# Improving a Minibinder Step by Step Against a DUF86 Domain-Containing Protein

The target is a DUF86 domain-containing protein from Bacillales.

Target sequence: MFLSQIFNSINISVQEKVVAELLEMNHKTKEFGLTLTPDQVQNMVAVRNKVLHDYGRVELGIEVTKELMEVFCTSPYINADNYASTLNELHEIFYYLRNETQDQIGDFKLIQIMKDSFDNECAGSLDLLKSKLEGFAEDVRREALLRESLFEGDE

Starting binder sequence: MKKRRKKVDSEDLKELIEILREVLSRVSGDDQEIYLTIGNNRMRFKNRQELVEYLKSMDDIDLLIDVIVELLQQ

Computed backbone of the complex, before any changes:
């Protein structure tokens, strides 16, 4: 009881700090005409937290969120009307993809793969992106299984 | 990135570990795998107990608080 009251106060302060840190990314993204409001940032953090909860993950730091904001703000398919909603879906897609590729690919590389596919073969379609990346993840898993059989489970 | 403190009270560590156990019981089953990511470092734990033992062995009160707070946000 006493300790939960202390941590509730700390939790509120940390939430405010995370939101403020992400709002500072607007300085970078506004050069492309793209910014997020405080409410949009709060919602994006809630999406991140739910996805991490669903996958049983504890991730210290918001570097993935910052990287998604920075990398995708340069897409010709993103504008002020769809930036926030696209970022929310990209969080779901990213963590799904990291899980389905079994953590074999670094976060920066995964985000670049997502961006390249989004801008090129998907032409800005999130539905196509989900489909293409699901196939990519299946290929990664298949290649990992082949590697194991060839090397007898390297220790 | 928090600055590490050298002053660690064993009673404070015990209390924080018990808070961690309580918070973890809210978010995962006893046998559920848990991943901890710190920057570029990713660690897999077979269950809640392995994560607790790892954090206990690190003797790092700032890290322990950071993990508890992150779990509370989820």
């Amino acid at each position: 009881m006493f300790l939960s009251q202390i941590f509730n106060s700390i939790n509120i302060s940390v939430q405010e700090k995370v939101v403020a840190e992400l709002l500072e990314m607007n300085h970078k993204t506004k050069e492309f005409g793209l910014t997020l409001t405080p409410d949009q940032v709060q919602n994006m953090v809630a999406v991140r937290n739910k996805v991490l909860h669903d996958y049983g993950r504890v991730e210290l730091g918001i570097e993935v969120t910052k990287e998604l904001m920075e990398v995708f703000c340069t897409s010709p398919y993103i504008n002020a009307d769809n930036y926030a909603s696209t970022l929310n879906e990209l969080h779901e897609i990213f963590y799904y993809l990291r899980n389905e590729t079994q953590d074999q690919i670094g976060d920066f590389k995964l985000i670049q793969i997502m961006k390249d596919s989004f801008d090129n073969e998907c032409a800005g379609s999130l539905d196509l992106l989900k489909s293409k990346l699901e196939g990519f993840a299946e290929d990664v898993r298949r290649e990992a299984l082949l590697r194991e059989s060839l090397f007898e489970g390297d220790e | 990135m928090k600055k590490r403190r050298k002053k660690v009270d064993s009673e404070d560590l015990k209390e924080l570990i018990e808070i961690l156990r309580e918070v973890l019981s809210r978010v995962s089953g006893d046998d559920q795998e848990i991943y901890l990511t710190i920057g570029n470092n990713r660690m897999r734990f077979k269950n809640r107990q392995e994560l607790v033992e790892y954090l206990k062995s690190m003797d790092d009160i700032d890290l322990l608080i950071d993990v508890i707070v992150e779990l509370l946000q989820q």

Every structure and every binding outcome below is computed by a prediction model; none has been measured in the laboratory.

**Step 1.** Changing the binder's methionine 43 to glutamate, in strand 2, seems to leave predicted affinity intact, so the starting design remains the current lead. Neither side chain has a steady contact with the target. That probably explains the result: a new charge has little to act on here. Elsewhere, the backbone of the binder's Gln73 gains a hydrogen bond to the target's Asn49, with no visible benefit.

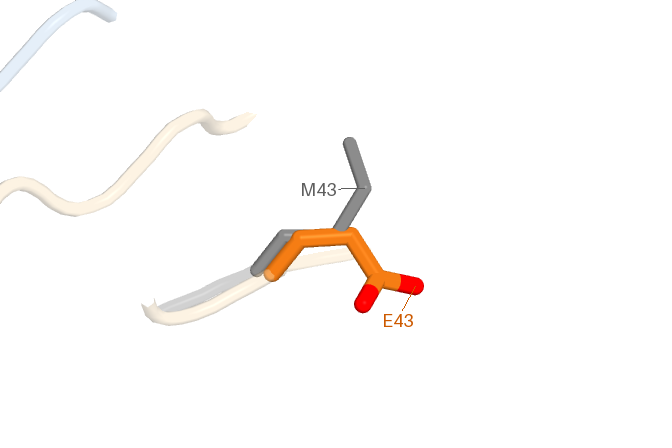
Methionine 43 to glutamate, with the old side chain in gray and the new one in orange; no target residue is close enough to be drawn. Only one of the repeated predictions is pictured each time, with dashes for its possible hydrogen bonds; a bond that most other predictions lack is treated as absent in the text.

**Step 2.** Regarding the target, the tyrosine 35 to glutamate variant is predicted to be a worse binder than the current lead, and it is dropped. Tyr35 lies in strand 1, where its backbone pairs with the target's Gly56 and Val58 and its ring rests against Arg57. Glu35 keeps these contacts and adds salt bridges with Arg57 and Arg98, but it also sits near the negative Asp103. That repulsion, together with the loss of the aromatic ring, may outweigh the new attractions.

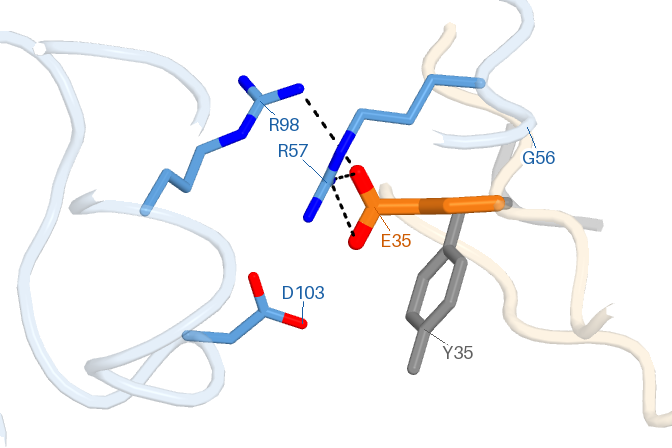
Tyrosine 35 to glutamate, beside the target's Gly56, Arg57, Arg98 and Asp103.

**Step 3.** The entry for leucine 36 to glutamate lists its predicted effect on binding as strongly unfavorable, so the current lead is unchanged. Leu36, also in strand 1, lies against the target's Val58. With glutamate, the model no longer places this part of the binder reliably, so there are no new contacts to read. A likely reason is that a charged side chain is a poor partner for greasy valine.

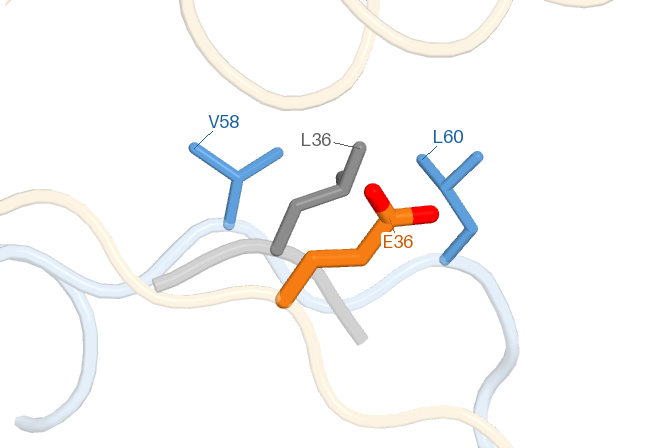
Leucine 36 to glutamate, laid onto the earlier design's pose, near the target's Val58 and Leu60.

**Step 4.** Changing tyrosine 35 to lysine, glutamate 70 to histidine and leucine 71 to threonine together seems to diminish predicted affinity, and the lead stays as it was. Lys35 keeps the strand pairing but brings a positive charge close to the target's Arg57. In helix 3, His70 loses Glu70's salt bridge with Arg48 and its contacts with Val58 and Glu59, while Thr71 only grazes Val58, which Leu71 had covered. A new hydrogen bond from the binder's Thr37 to Arg98 does not rescue the group. The lost charge pairing and greasy contact probably contribute, but the three changes cannot be separated.

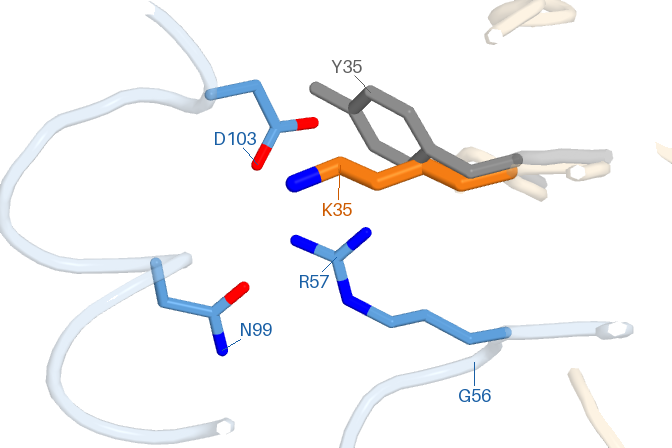
Tyrosine 35 to lysine, beside the target's Gly56, Arg57, Asn99 and Asp103.

**Step 5.** Regarding the target, the variant with arginine 42 to alanine, glutamate 70 to glycine and leucine 72 to glutamine is predicted to be a worse binder than the current lead, which is kept. Arg42, in strand 2, had a salt bridge with the target's Asp107; Ala42 has no steady contact. Gly70 likewise gives up the salt bridge with Arg48. Gln72, in helix 3, leaves Phe7 and lightly meets Asn11. Losing two charge pairs is a plausible cause, though the shares are unknown.

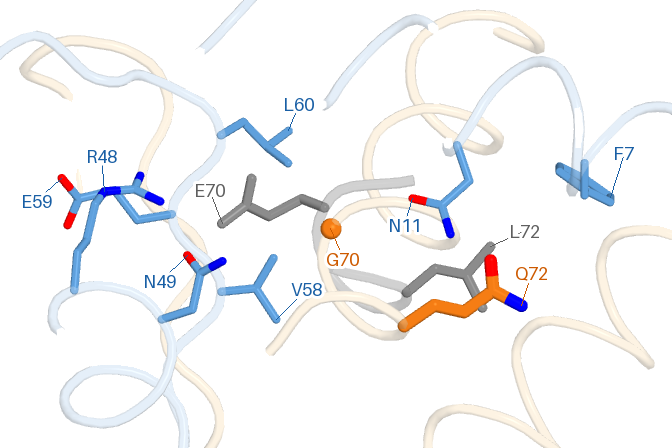
Glutamate 70 to glycine and leucine 72 to glutamine, near the target's Phe7, Asn11, Arg48, Asn49, Val58, Glu59 and Leu60.

**Step 6.** The entry for isoleucine 19 to lysine, glutamate 33 to valine and valine 69 to isoleucine lists their joint predicted effect on binding as favorable, and this variant becomes the current lead. In helix 1, Lys19 keeps contact with the target's Phe7 but leaves Leu3. Val33, in a loop, loses a slight touch on Gly56. In helix 3, Ile69 keeps Phe7 and Val14 and adds Ile10 and Asn11. The larger greasy side chain at 69 may help, but the contacts do not show how much each change matters.

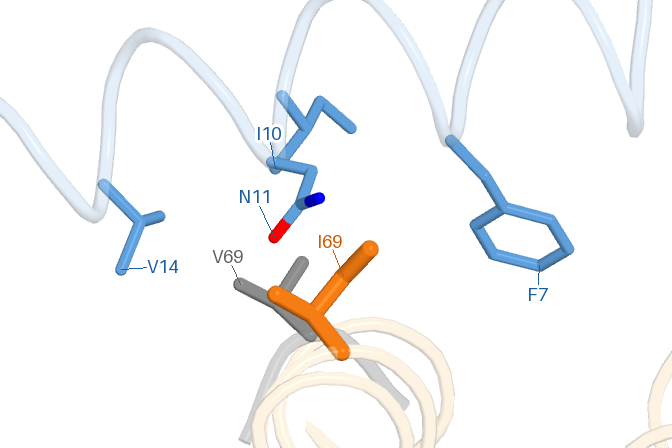
Valine 69 to isoleucine, among the target's Phe7, Ile10, Asn11 and Val14.

**Step 7.** Changing tyrosine 35 to phenylalanine, leucine 71 to tyrosine and glutamine 74 to leucine seems to diminish predicted affinity greatly, so the lead is unchanged. Before the changes, Tyr35 touches the target's Arg57 and Asp103, Leu71 covers Val58, and the side chain of Gln74 hydrogen-bonds to the backbone of His53 and Arg57. Afterward, none of the three is placed reliably. Leu74 cannot make Gln74's hydrogen bonds, which may matter, but the missing contacts leave the cause open.

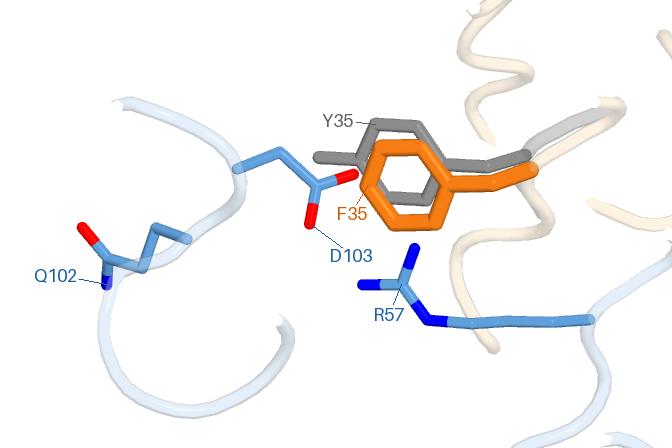
Tyrosine 35 to phenylalanine, near the target's Arg57, Gln102 and Asp103.

**Step 8.** Regarding the target, the glutamine 32 to arginine variant is predicted to be as good a binder as the current lead, and it is not carried forward. Gln32 sits in a loop and only brushes Tyr55 and Gly56. Arg32's side chain reaches the backbone of Asp54 with a hydrogen bond. Meanwhile, the binder's Val27 loses contact with His53, and Gly39 loses a backbone bond with Leu60. These losses may offset the gain.

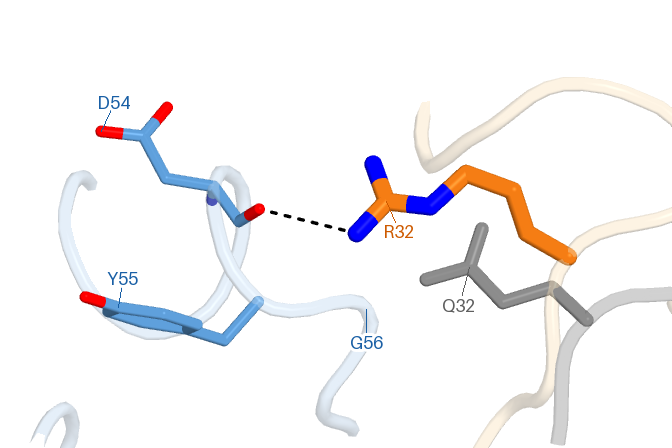
Glutamine 32 to arginine, near the target's Asp54, Tyr55 and Gly56.

**Step 9.** The entry for glutamine 73 to asparagine lists its predicted effect on binding as favorable, and the variant becomes the current lead. Gln73, near the end of helix 3, hydrogen-bonds to the target's Asn11 and Gln15. Asn73 keeps the bond to Asn11 and its contact with Gln15, and its backbone now bonds to Asn49. The shorter polar side chain may suit this spot better. This change was made alone, so the gain belongs to it.

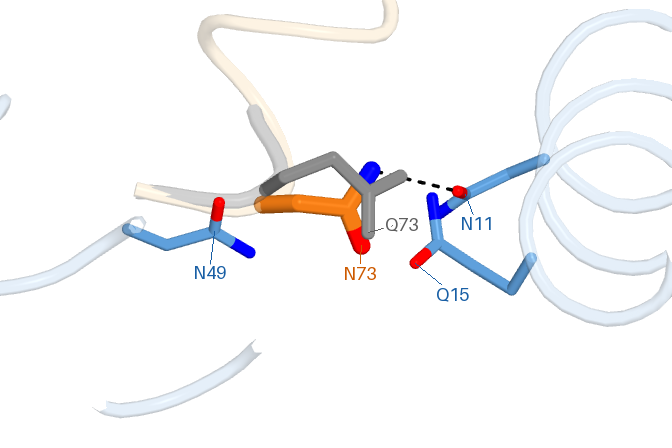
Glutamine 73 to asparagine, beside the target's Asn11, Gln15 and Asn49.

**Step 10.** Changing leucine 16 to isoleucine, valine 27 to glutamate and asparagine 73 to glycine seems to diminish predicted affinity, and the lead stays. In helix 1, Ile16 keeps the target's Phe7 but loses Leu3, while Glu27 still touches His53 and adds a hydrogen bond to it. Gly73 retains only the backbone bond to Asn49. Having no side chain, it cannot replace asparagine's polar contacts with Asn11 and Gln15, a likely part of the loss.

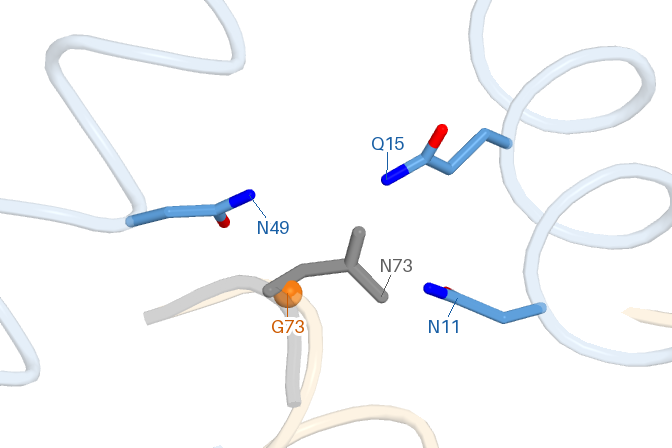
Asparagine 73 to glycine, beside the target's Asn11, Gln15 and Asn49.

**Step 11.** Regarding the target, the variant with serine 28 to phenylalanine, glutamine 32 to arginine and tyrosine 35 to histidine is predicted to be a far better binder than the current lead, and it takes over. Ser28, in a loop, had no steady contact; Phe28 covers the target's His53, Gly56 and Val58. Arg32's side chain hydrogen-bonds to the backbone of His53 and Asp54. His35 stays against Arg57 and pairs with both Gly56 and Val58. The new aromatic surface at 28 is a plausible contributor, but the gain belongs to the group. Arginine 32 alone was neutral in an earlier lead.

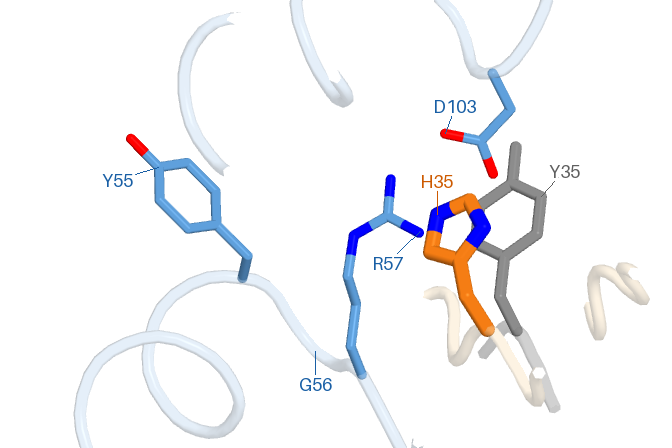
Tyrosine 35 to histidine, near the target's Tyr55, Gly56, Arg57 and Asp103.

**Step 12.** The entry for aspartate 9 to lysine lists its predicted effect on binding as null, so the lead is kept. Residue 9 sits in a loop of the binder, and neither side chain steadily touches the target. Even a full reversal of charge appears to matter little at this distance.

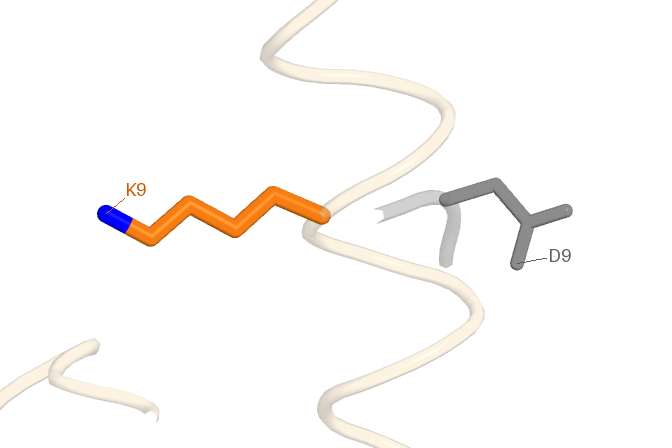
Aspartate 9 to lysine; no target residue is close enough to be drawn.

**Step 13.** Changing threonine 37 to serine seems to leave predicted affinity intact, and the lead remains. In strand 1, both residues pair through their backbones with the target's Val58 and Leu60, touch Glu59 and hydrogen-bond to Arg98. Serine keeps threonine's hydroxyl group and loses only a methyl, which fits the unchanged result.

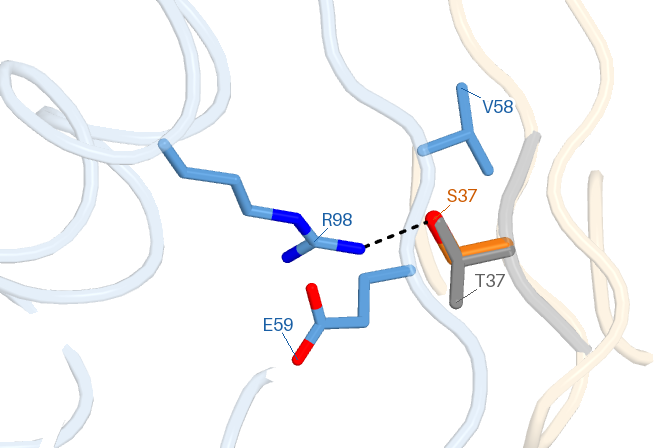
Threonine 37 to serine, near the target's Val58, Glu59 and Arg98.

**Step 14.** Regarding the target, the variant with histidine 35 to asparagine, isoleucine 38 to phenylalanine and glutamate 70 to proline is predicted to be a far worse binder than the current lead, which stands. Asn35 keeps its backbone pairing but no longer rests against Arg57. Phe38, in strand 1, still covers Leu60. Pro70 loses the salt bridge with Arg48 and only skims Asn49, His53 and Leu60. The missing charge at 70 and missing ring at 35 are likely contributors, in unknown proportion.

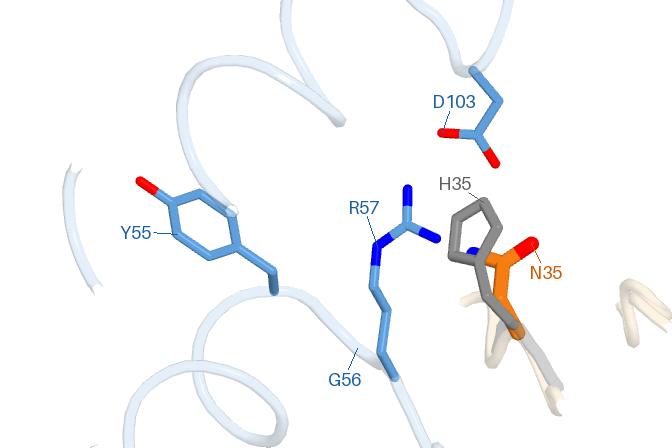
Histidine 35 to asparagine, near the target's Tyr55, Gly56, Arg57 and Asp103.

**Step 15.** The entry for leucine 72 to methionine lists its predicted effect on binding as null, so leucine stays in the lead. Leu72, in helix 3, lightly meets the target's Phe7 and Asn11, and Met72 touches both more firmly. Both side chains are greasy and similar in size, which may be why the exchange makes little difference.

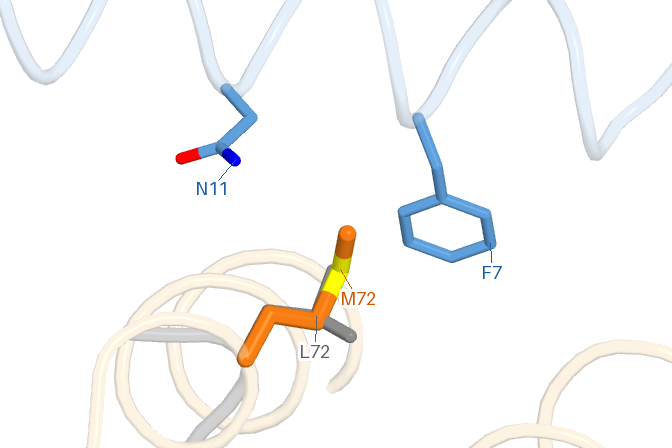
Leucine 72 to methionine, beside the target's Phe7 and Asn11.

**Step 16.** Changing phenylalanine 28 to proline, valine 33 to lysine and glutamate 70 to glutamine seems to diminish predicted affinity greatly, and the lead is kept. Pro28 holds on to the target's His53 but loses Gly56 and Val58. Lys33 gives up a slight touch on Gly56. Gln70 gains a hydrogen bond to Asn49 and still meets Glu59 and Leu60, but, being uncharged, it cannot form the salt bridge with Arg48. Lost aromatic surface and lost charge may both count; the group does not separate them.

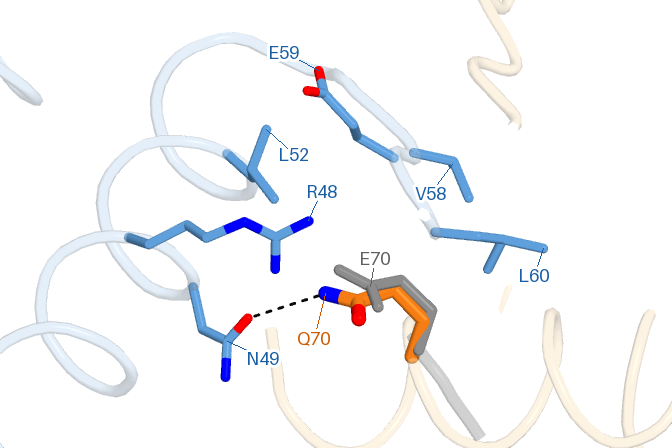
Glutamate 70 to glutamine, near the target's Arg48, Asn49, Leu52, Val58, Glu59 and Leu60.

The overall best is the variant from step 11, predicted to bind far better than the starting design: MKKRRKKVDSEDLKELIEKLREVLSRVFGDDRVIHLTIGNNRMRFKNRQELVEYLKSMDDIDLLIDVIIELLNQ

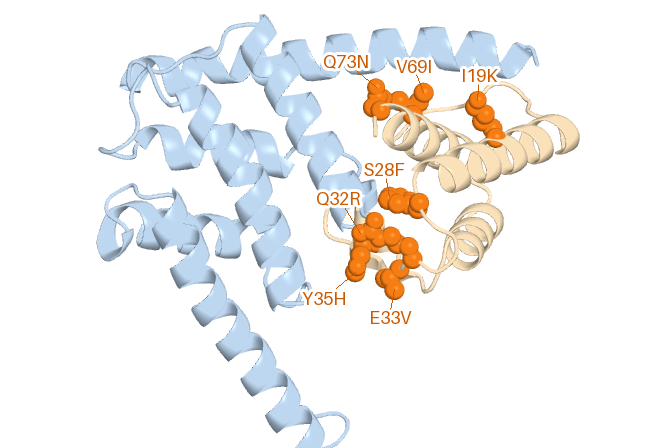
The whole final complex, with the target in pale blue, the binder in pale orange and the side chains that differ from the start as orange spheres.

**What this target wants from a binder.** The predictions favor a binder strand that pairs with the target's Gly56 to Leu60 stretch. Leucine at 36 suits Val58, and glutamate there should be avoided. Threonine or serine serves at 37. At 35, histidine belongs to the best group, while glutamate alone is harmful; lysine, phenylalanine and asparagine appear only in losing groups.

On helix 3, the predictions favor greasy side chains facing Phe7 and its neighbors: isoleucine at 69, and leucine or methionine at 72. Asparagine at 73 is the best supported choice, having improved on glutamine by itself. Keeping glutamate at 70, opposite Arg48, looks wise: histidine, glycine, proline and glutamine all lost that salt bridge, though always alongside other changes. Arginine at 42, facing Asp107, deserves similar but less certain protection.

Phenylalanine at 28 is favored for covering His53, Gly56 and Val58, with arginine at 32 as a possible helper; both rest on grouped evidence. Positions 9 and 43, away from the target, seem to offer little leverage.